Interviewer: What is the target?

Designer: It is the ferredoxin subunit of the naphthalene 1,2-dioxygenase system, a small iron-sulfur protein that carries electrons. The site is a patch of strands and loops with a little helix, mixing oily and acidic side chains.

Interviewer: The target sequence is: MTVLNKKQSFIYETKAWRIVMSWIGVCDAEQVQEDFPFSGNVEGKEIGVYLIDGEYYALEDVCPHAYALLSQGFVEDGKVECPLHEAVFDVKTGQCLHGPGGRNLNRYPVRVFENQIQITFVEETVA

The starting design, a 66-residue minibinder, is: NLEREFQEALREVVDLARELGGPVERRANGTVRQLRALRHPDPEYQIEFARRFGELVERERRRRAQ

Predicted starting complex, target first:
């Protein structure tokens, strides 16, 4: 059984605010395969984790057009297709390539630590 | 009958994915559940989507057999 390292935090301070970045465990690395991304809820956000050309990418998973999970759609050639409205996004950049007018997907920094996929969110704290 | 074709395509995906197990089966079950719940207005599109996904699972099965 793999023990997930749920959170490691560090703080960047800027002139205007303090940014807190925490590494949050998502899944074991083997749960993400080239054609079979991982879908999960991470601190209340639906996140898809993809393996493209040996690199991991983490994107918001709810399609901007309607509630459908993109990571449960179709992944091919570095693109993901929404199963509901035919929207297509570039996995590496989050860019909307095709489909009804929509925005790009949010991306999250991702790393592998001790065989775990971890992502981070940017938290803005007013000091 | 397009509904029958859709359900047959989904059944094939589930059967193929169960043979492989693990992350593939988990992912396929999620996709099938989503396709059943959130219907595309064009039934031919959803049948084709299910068939394309089934081909992806079969490709993984062949990859493992090598």
């Amino acid at each position: 059984m793999t023990v997930l390292n749920k959170k490691q935090s560090f703080i960047y301070e800027t002139k205007a605010w303090r940014i807190v970045m925490s590494w949050i465990g998502v899944c074991d690395a083997e749960q993400v395969q080239e054609d079979f991304p991982f879908s999960g809820n991470v601190e209340g956000k639906e996140i898809g984790v993809y393996l493209i050309d040996g690199e991991y990418y983490a994107l918001e998973d709810v399609c901007p057009h309607a509630y459908a999970l993109l990571s449960q759609g179709f992944v091919e050639d570095g693109k993901v297709e929404c199963p509901l409205h035919e929207a297509v996004f570039d996995v590496k950049t989050g860019q909307c390539l095709h489909g009804p007018g929509g925005r790009n997907l949010n991306r999250y920094p991702v790393r592998v630590f001790e065989n775990q996929i971890q992502i981070t969110f940017v938290e803005e704290t007013v000091a | 009958n397009l509904e029958r074709e859709f359900q047959e395509a989904l059944r094939e995906v589930v059967d193929l994915a169960r043979e492989l197990g693990g992350p593939v089966e988990r992912r396929a079950n999620g996709t099938v559940r989503q396709l059943r719940a959130l219907r595309h207005p064009d039934p031919e599109y959803q049948i084709e989507f299910a068939r394309r996904f089934g081909e992806l699972v079969e490709r993984e099965r062949r990859r493992r057999a090598q």

How does it sit?

Designer: Its second and third helices and the loop between them cover target F36, F74 and P83, with target D35, E81 and E86 as polar partners. All structures and binding outcomes here are computer predictions, with nothing measured. Each step edits the working design, the best one so far.

Interviewer: What does E60→A do?

Designer: It is predicted to boost binding, so it enters the working design. Alanine keeps the third helix's contact with target F36, and removing a negative charge may suit this acidic surface. Elsewhere, binder R26 gains a hydrogen bond to target Q31, binder R27 gains one to the target P37 backbone, and binder L35 meets target P83.

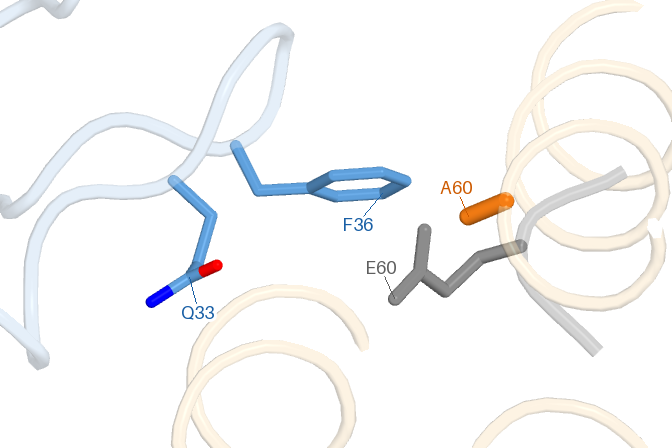
E60→A near target Q33 and F36, with the old side chain gray, the new one orange and target residues blue. Only one of the repeated predictions is pictured each time, with dashes for its possible hydrogen bonds; the text follows the consensus of the predictions, so the two can differ.

Interviewer: And V24→A, in the second helix?

Designer: That is predicted to diminish binding, and valine stays. Alanine still touches target F36, and binder L20 joins it, but binder F53 loses that ring and binder R26 loses its hydrogen bond. Valine's bulk may help hold the cluster around the ring together.

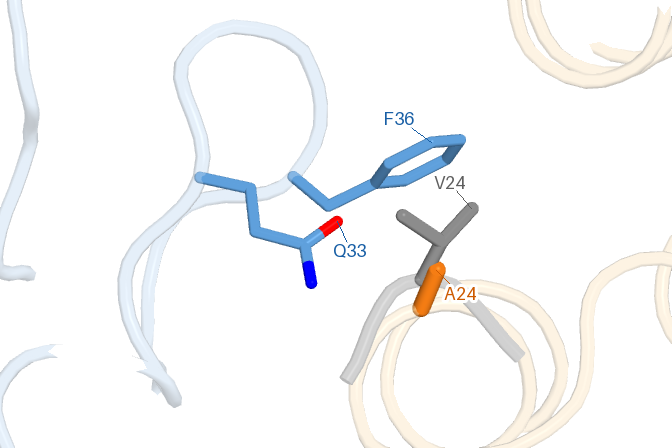
V24→A beside target Q33 and F36.

Interviewer: What about L56→A, in the third helix?

Designer: Predicted binding diminishes sharply, so the edit is dropped. Leucine lies against target D35, F36 and F74, while the variant has no reliable placement. A methyl group is probably too short to span that space.

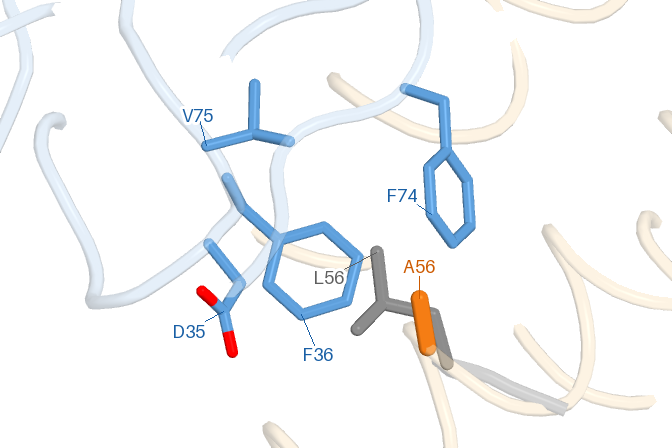
L56→A overlaid on the earlier pose, with target D35, F36, F74 and V75.

Interviewer: How does L35→A fare?

Designer: It is predicted to diminish binding greatly, and leucine remains. This second-helix residue rests on target P83, and without it the docking becomes uncertain. Leucine may both cover the proline and support the binder's own core.

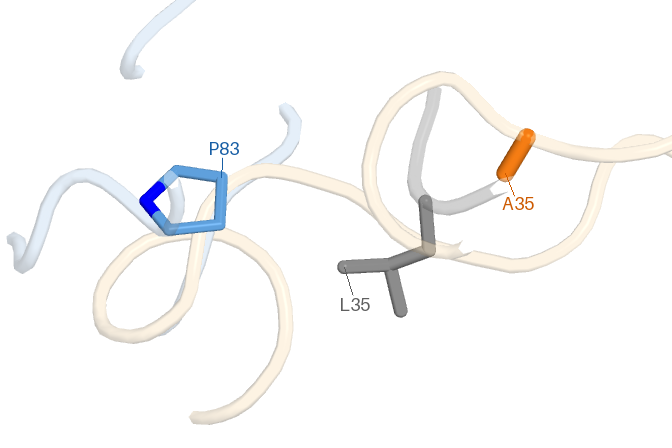
L35→A overlaid on the earlier pose, with target P83.

Interviewer: What happens with F49→L?

Designer: The edit is expected to diminish binding severely and is discarded. From the third helix, phenylalanine spreads across target G73, F74, E81 and P83. Leucine gives no trustworthy complex, which suggests that oiliness cannot replace a broad, flat ring.

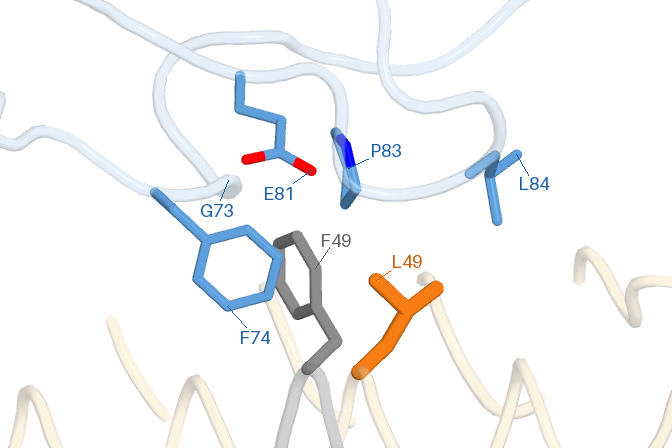
F49→L among target G73, F74, E81 and P83.

Interviewer: And Q34→I?

Designer: Glutamine stays, because isoleucine is predicted to diminish binding steeply. Glutamine reaches from the second helix to touch target L69 and hydrogen bond to its backbone. Isoleucine's side chain cannot make that bond, which may be why it finds no settled position.

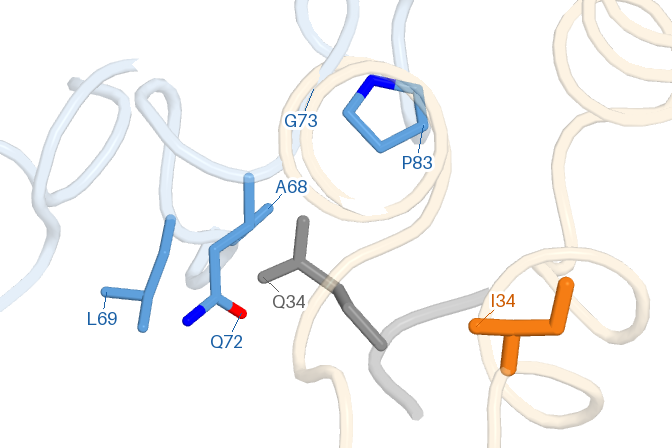
Q34→I overlaid on the earlier pose, with target A68, L69 and Q72.

Interviewer: What comes of R26→V, on the same helix?

Designer: Modelled binding diminishes greatly, and the edit is set aside. Arginine hydrogen bonds to target Q31, whereas the valine variant cannot be placed with confidence. The starting design docks without that bond, so lost positive charge or valine's poorer fit to a helix may also matter.

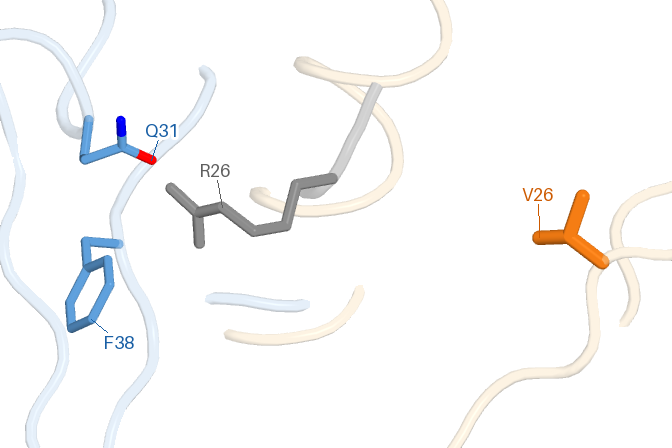
R26→V overlaid on the earlier pose, with target Q31 and F38.

Interviewer: What about F49→V?

Designer: It is predicted to diminish binding heavily, so phenylalanine remains. As with leucine, no dependable arrangement emerges. Valine is smaller still and presumably covers too little of the surface between target F74 and P83.

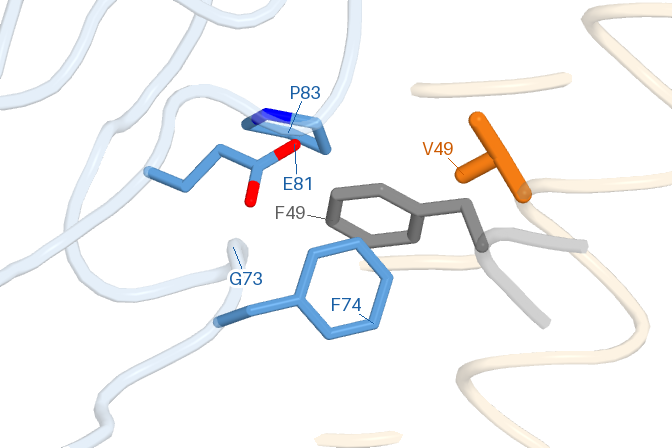
F49→V facing target G73, F74, E81 and P83.

Interviewer: How does P23→T turn out?

Designer: Threonine is predicted to diminish binding a great deal and is not kept. Proline, early in the second helix, leans on target Q31, and the variant's docking is unresolved. That contact hardly explains the loss, though proline's rigidity may help shape the helix's start.

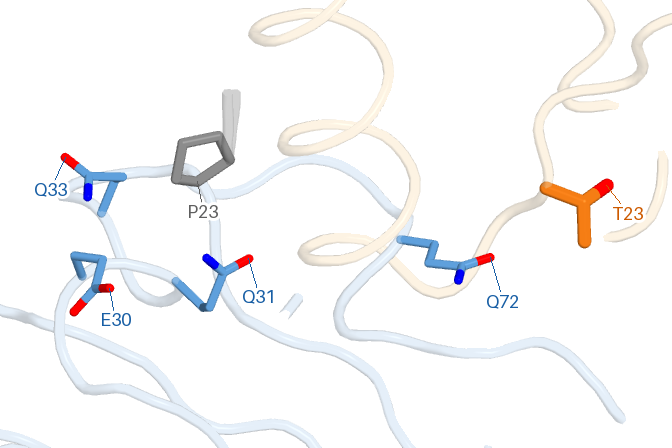
P23→T overlaid on the earlier pose, with target E30, Q31 and Q33.

Interviewer: And F49→Y?

Designer: It is predicted to diminish binding, though less than leucine or valine, so phenylalanine stays. Tyrosine keeps the ring's contacts and adds hydrogen bonds to the backbones of target F74 and E81. However, binder F53 loses target F74, and binder R26 loses target Q31. Accommodating the hydroxyl may cost more than the new bonds return.

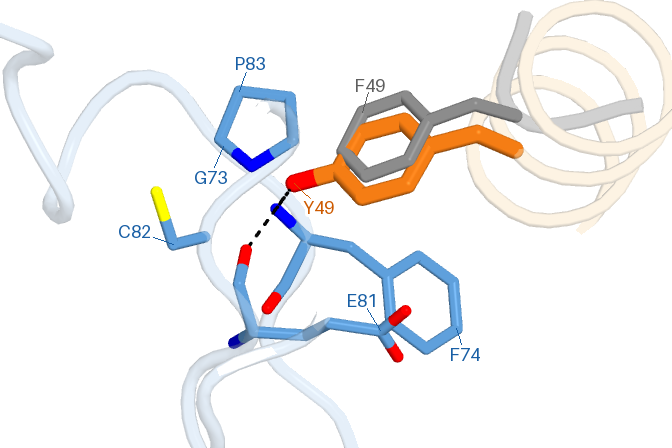
F49→Y among target G73, F74, E81, C82 and P83.

Interviewer: What does G30→R do?

Designer: The prediction is greatly diminished binding, and glycine is retained. It only grazes target Q72 from the second helix, yet arginine leaves no credible complex. There may be too little room here for a long side chain.

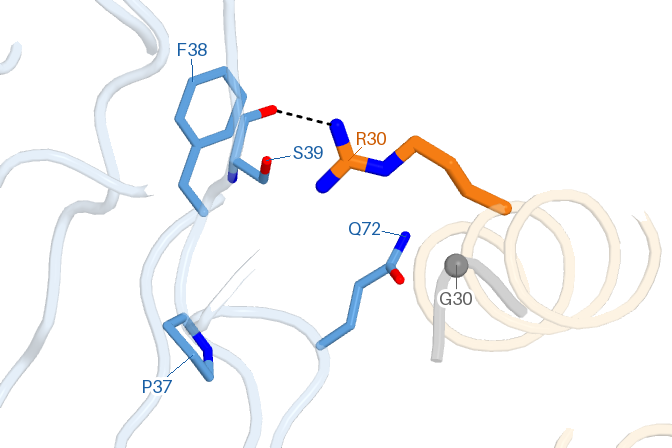
G30→R near target P37, F38, S39 and Q72.

Interviewer: What about H40→D, in the connecting loop?

Designer: Aspartate is predicted to diminish binding and is dropped. Histidine touches target L84 and hydrogen bonds to target E86, while aspartate makes no lasting contact, plausibly because the two acids repel. Nearby, binder L38 trades target A68 for P83 and L84, and binder L35 leaves target P83.

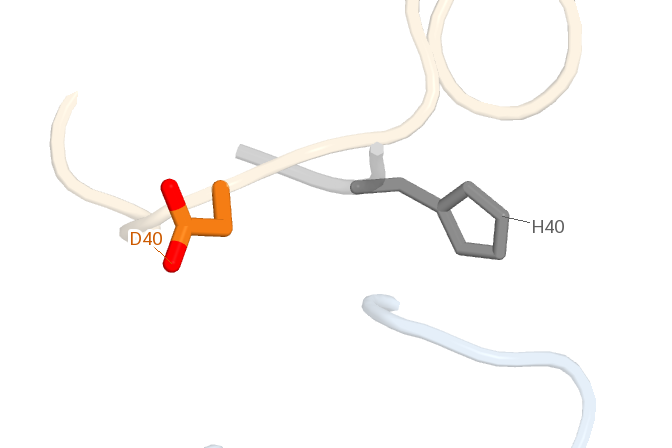
H40→D, with the earlier binder overlaid on the new pose and no target residue near enough to draw.

Interviewer: And R52→L, in the third helix?

Designer: Binding is predicted to diminish drastically, so arginine stays. It lies along target F74 and forms a salt bridge with target E81. Leucine can offer oily contact but no charge pairing, a likely reason the variant lacks a convincing fit.

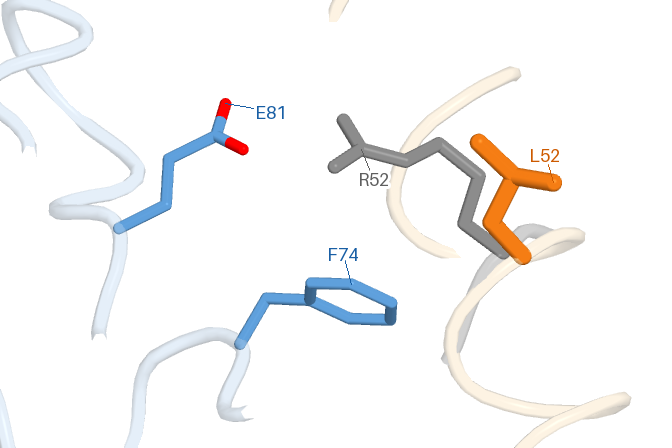
R52→L overlaid on the earlier pose, with target F74 and E81.

Interviewer: How does R27→L fare?

Designer: It is predicted to diminish binding sharply and is left behind. From the second helix, arginine touches target F36, P37 and Q72 and hydrogen bonds to the backbones of target P37, S71 and G73. The leucine variant has no dependable placement. Its branched, oily bulk may sit badly against that polar backbone, but the contacts don't settle the cause.

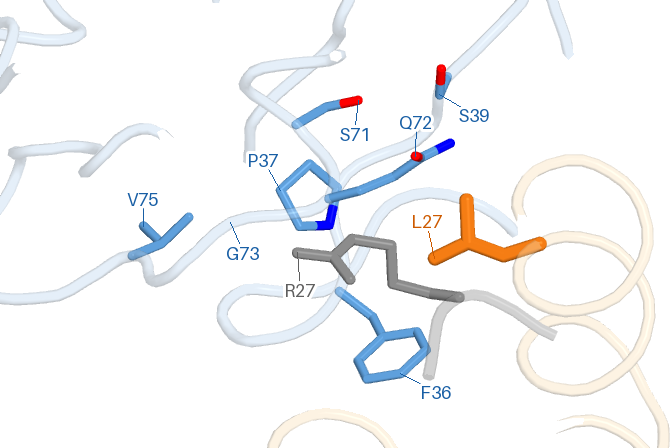
R27→L near target F36, P37, S71, Q72 and G73.

Interviewer: What happens with L56→K?

Designer: Lysine is predicted to boost binding greatly and joins A60 in the working design. It gives up leucine's contact with target F36 but still lies against target D35 and F74. Its tip adds salt bridges to target D35 and E76 and a hydrogen bond to the target V75 backbone. A long carbon chain ending in a positive charge seems well matched to this acid-rimmed spot.

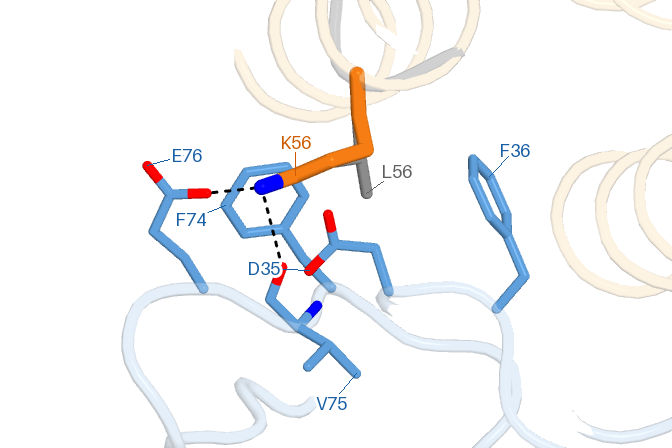
L56→K among target D35, F36, F74, V75 and E76.

Interviewer: And L38→V, in the loop?

Designer: Predicted binding diminishes greatly, so leucine remains. It rests on target A68, and with valine the complex becomes uncertain. The shorter side chain may fall short of the target, although one small contact is a thin explanation.

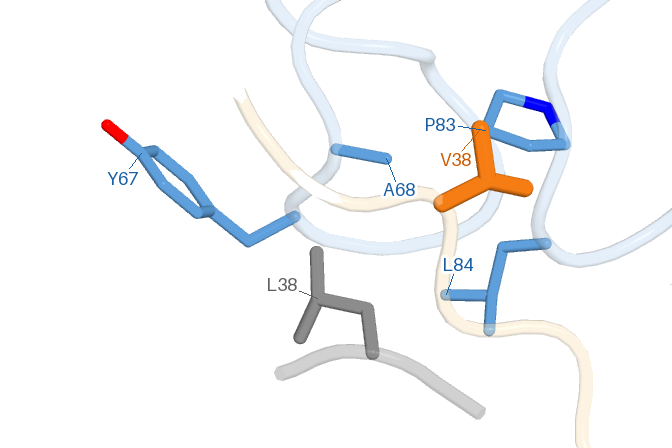
L38→V overlaid on the earlier pose, with target Y67, A68, P83 and L84.

Interviewer: What does R27→A do?

Designer: This edit is predicted to boost binding and is carried forward. Alanine keeps only the contact with target F36, shedding arginine's backbone hydrogen bonds. Binder Q34 now touches target Q72, and binder K56 exchanges its salt bridges for a hydrogen bond to the target D35 backbone. Arginine's bonds are thus dispensable here, and a small residue may let the helix settle better. The leucine variant lacked K56, so the two replacements aren't strictly comparable.

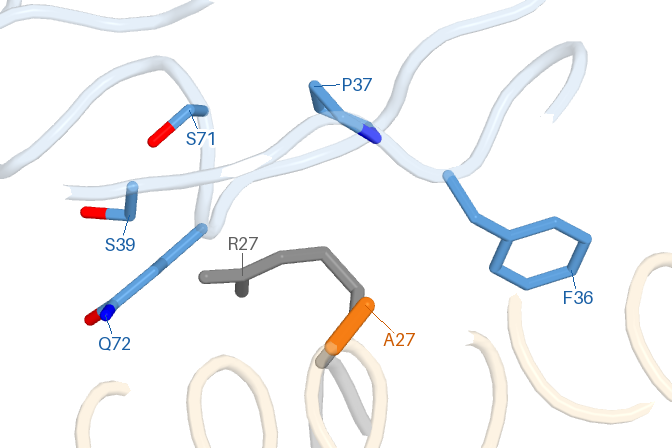
R27→A near target F36, P37, S71 and Q72.

Interviewer: What about K56→E?

Designer: Glutamate is predicted to diminish binding severely, and lysine stays. Lysine donates hydrogen bonds to the backbones of target D35 and V75 while touching target F36 and F74. Glutamate cannot donate those bonds and brings negative charge near target D35 and E76, which probably explains why no reliable docking appears.

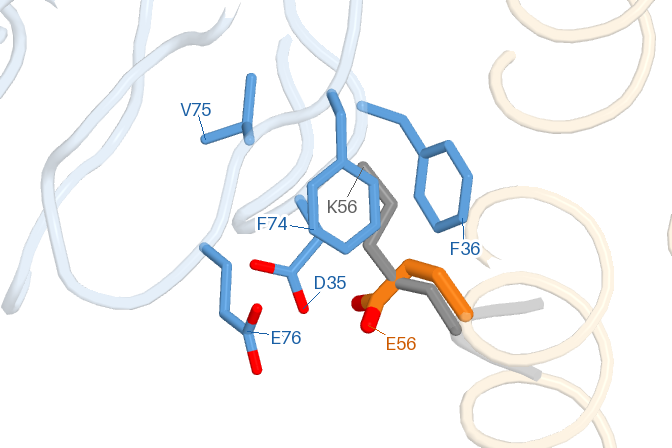
K56→E among target D35, F36, F74, V75 and E76.

Interviewer: Which design comes out best overall?

Designer: The one combining E60→A, L56→K and R27→A, which is predicted to bind far better than the start, with a confidently modelled interface. Its sequence is: NLEREFQEALREVVDLARELGGPVERAANGTVRQLRALRHPDPEYQIEFARRFGEKVERARRRRAQ

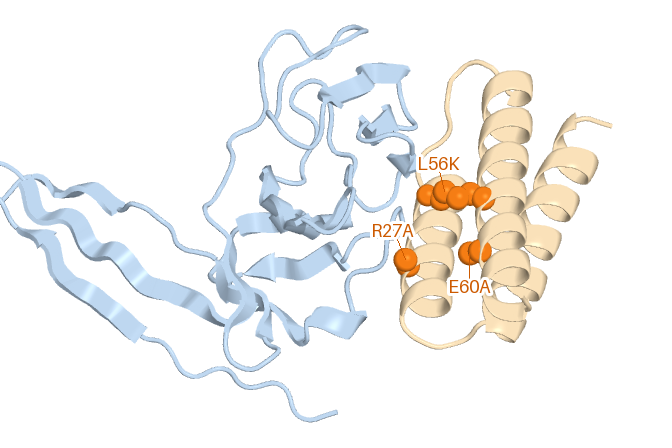
The final complex, with the target pale blue, the binder pale orange and the side chains that differ from the start as orange spheres.

Interviewer: So what does this target want from a binder?

Designer: The predictions favor oily cover for target F36, F74 and P83. On the binder, that means phenylalanine at 49, valine at 24 and leucine at 35, with L38 beside them on target A68. They favor positive side chains toward the acidic rim, especially lysine at 56 and arginine at 52. Binder R26, Q34 and H40 supply hydrogen bonds worth keeping, and proline suits 23. Small residues do best at 27, 30 and 60.

They disfavor acids at binder positions 40, 56 and 60, shortening the oily side chains, leucine at 27 and arginine at 30. Extra hydrogen bonds are no guarantee either: tyrosine at 49 adds them and lowers predicted binding, while alanine at 27 gives them up and raises it.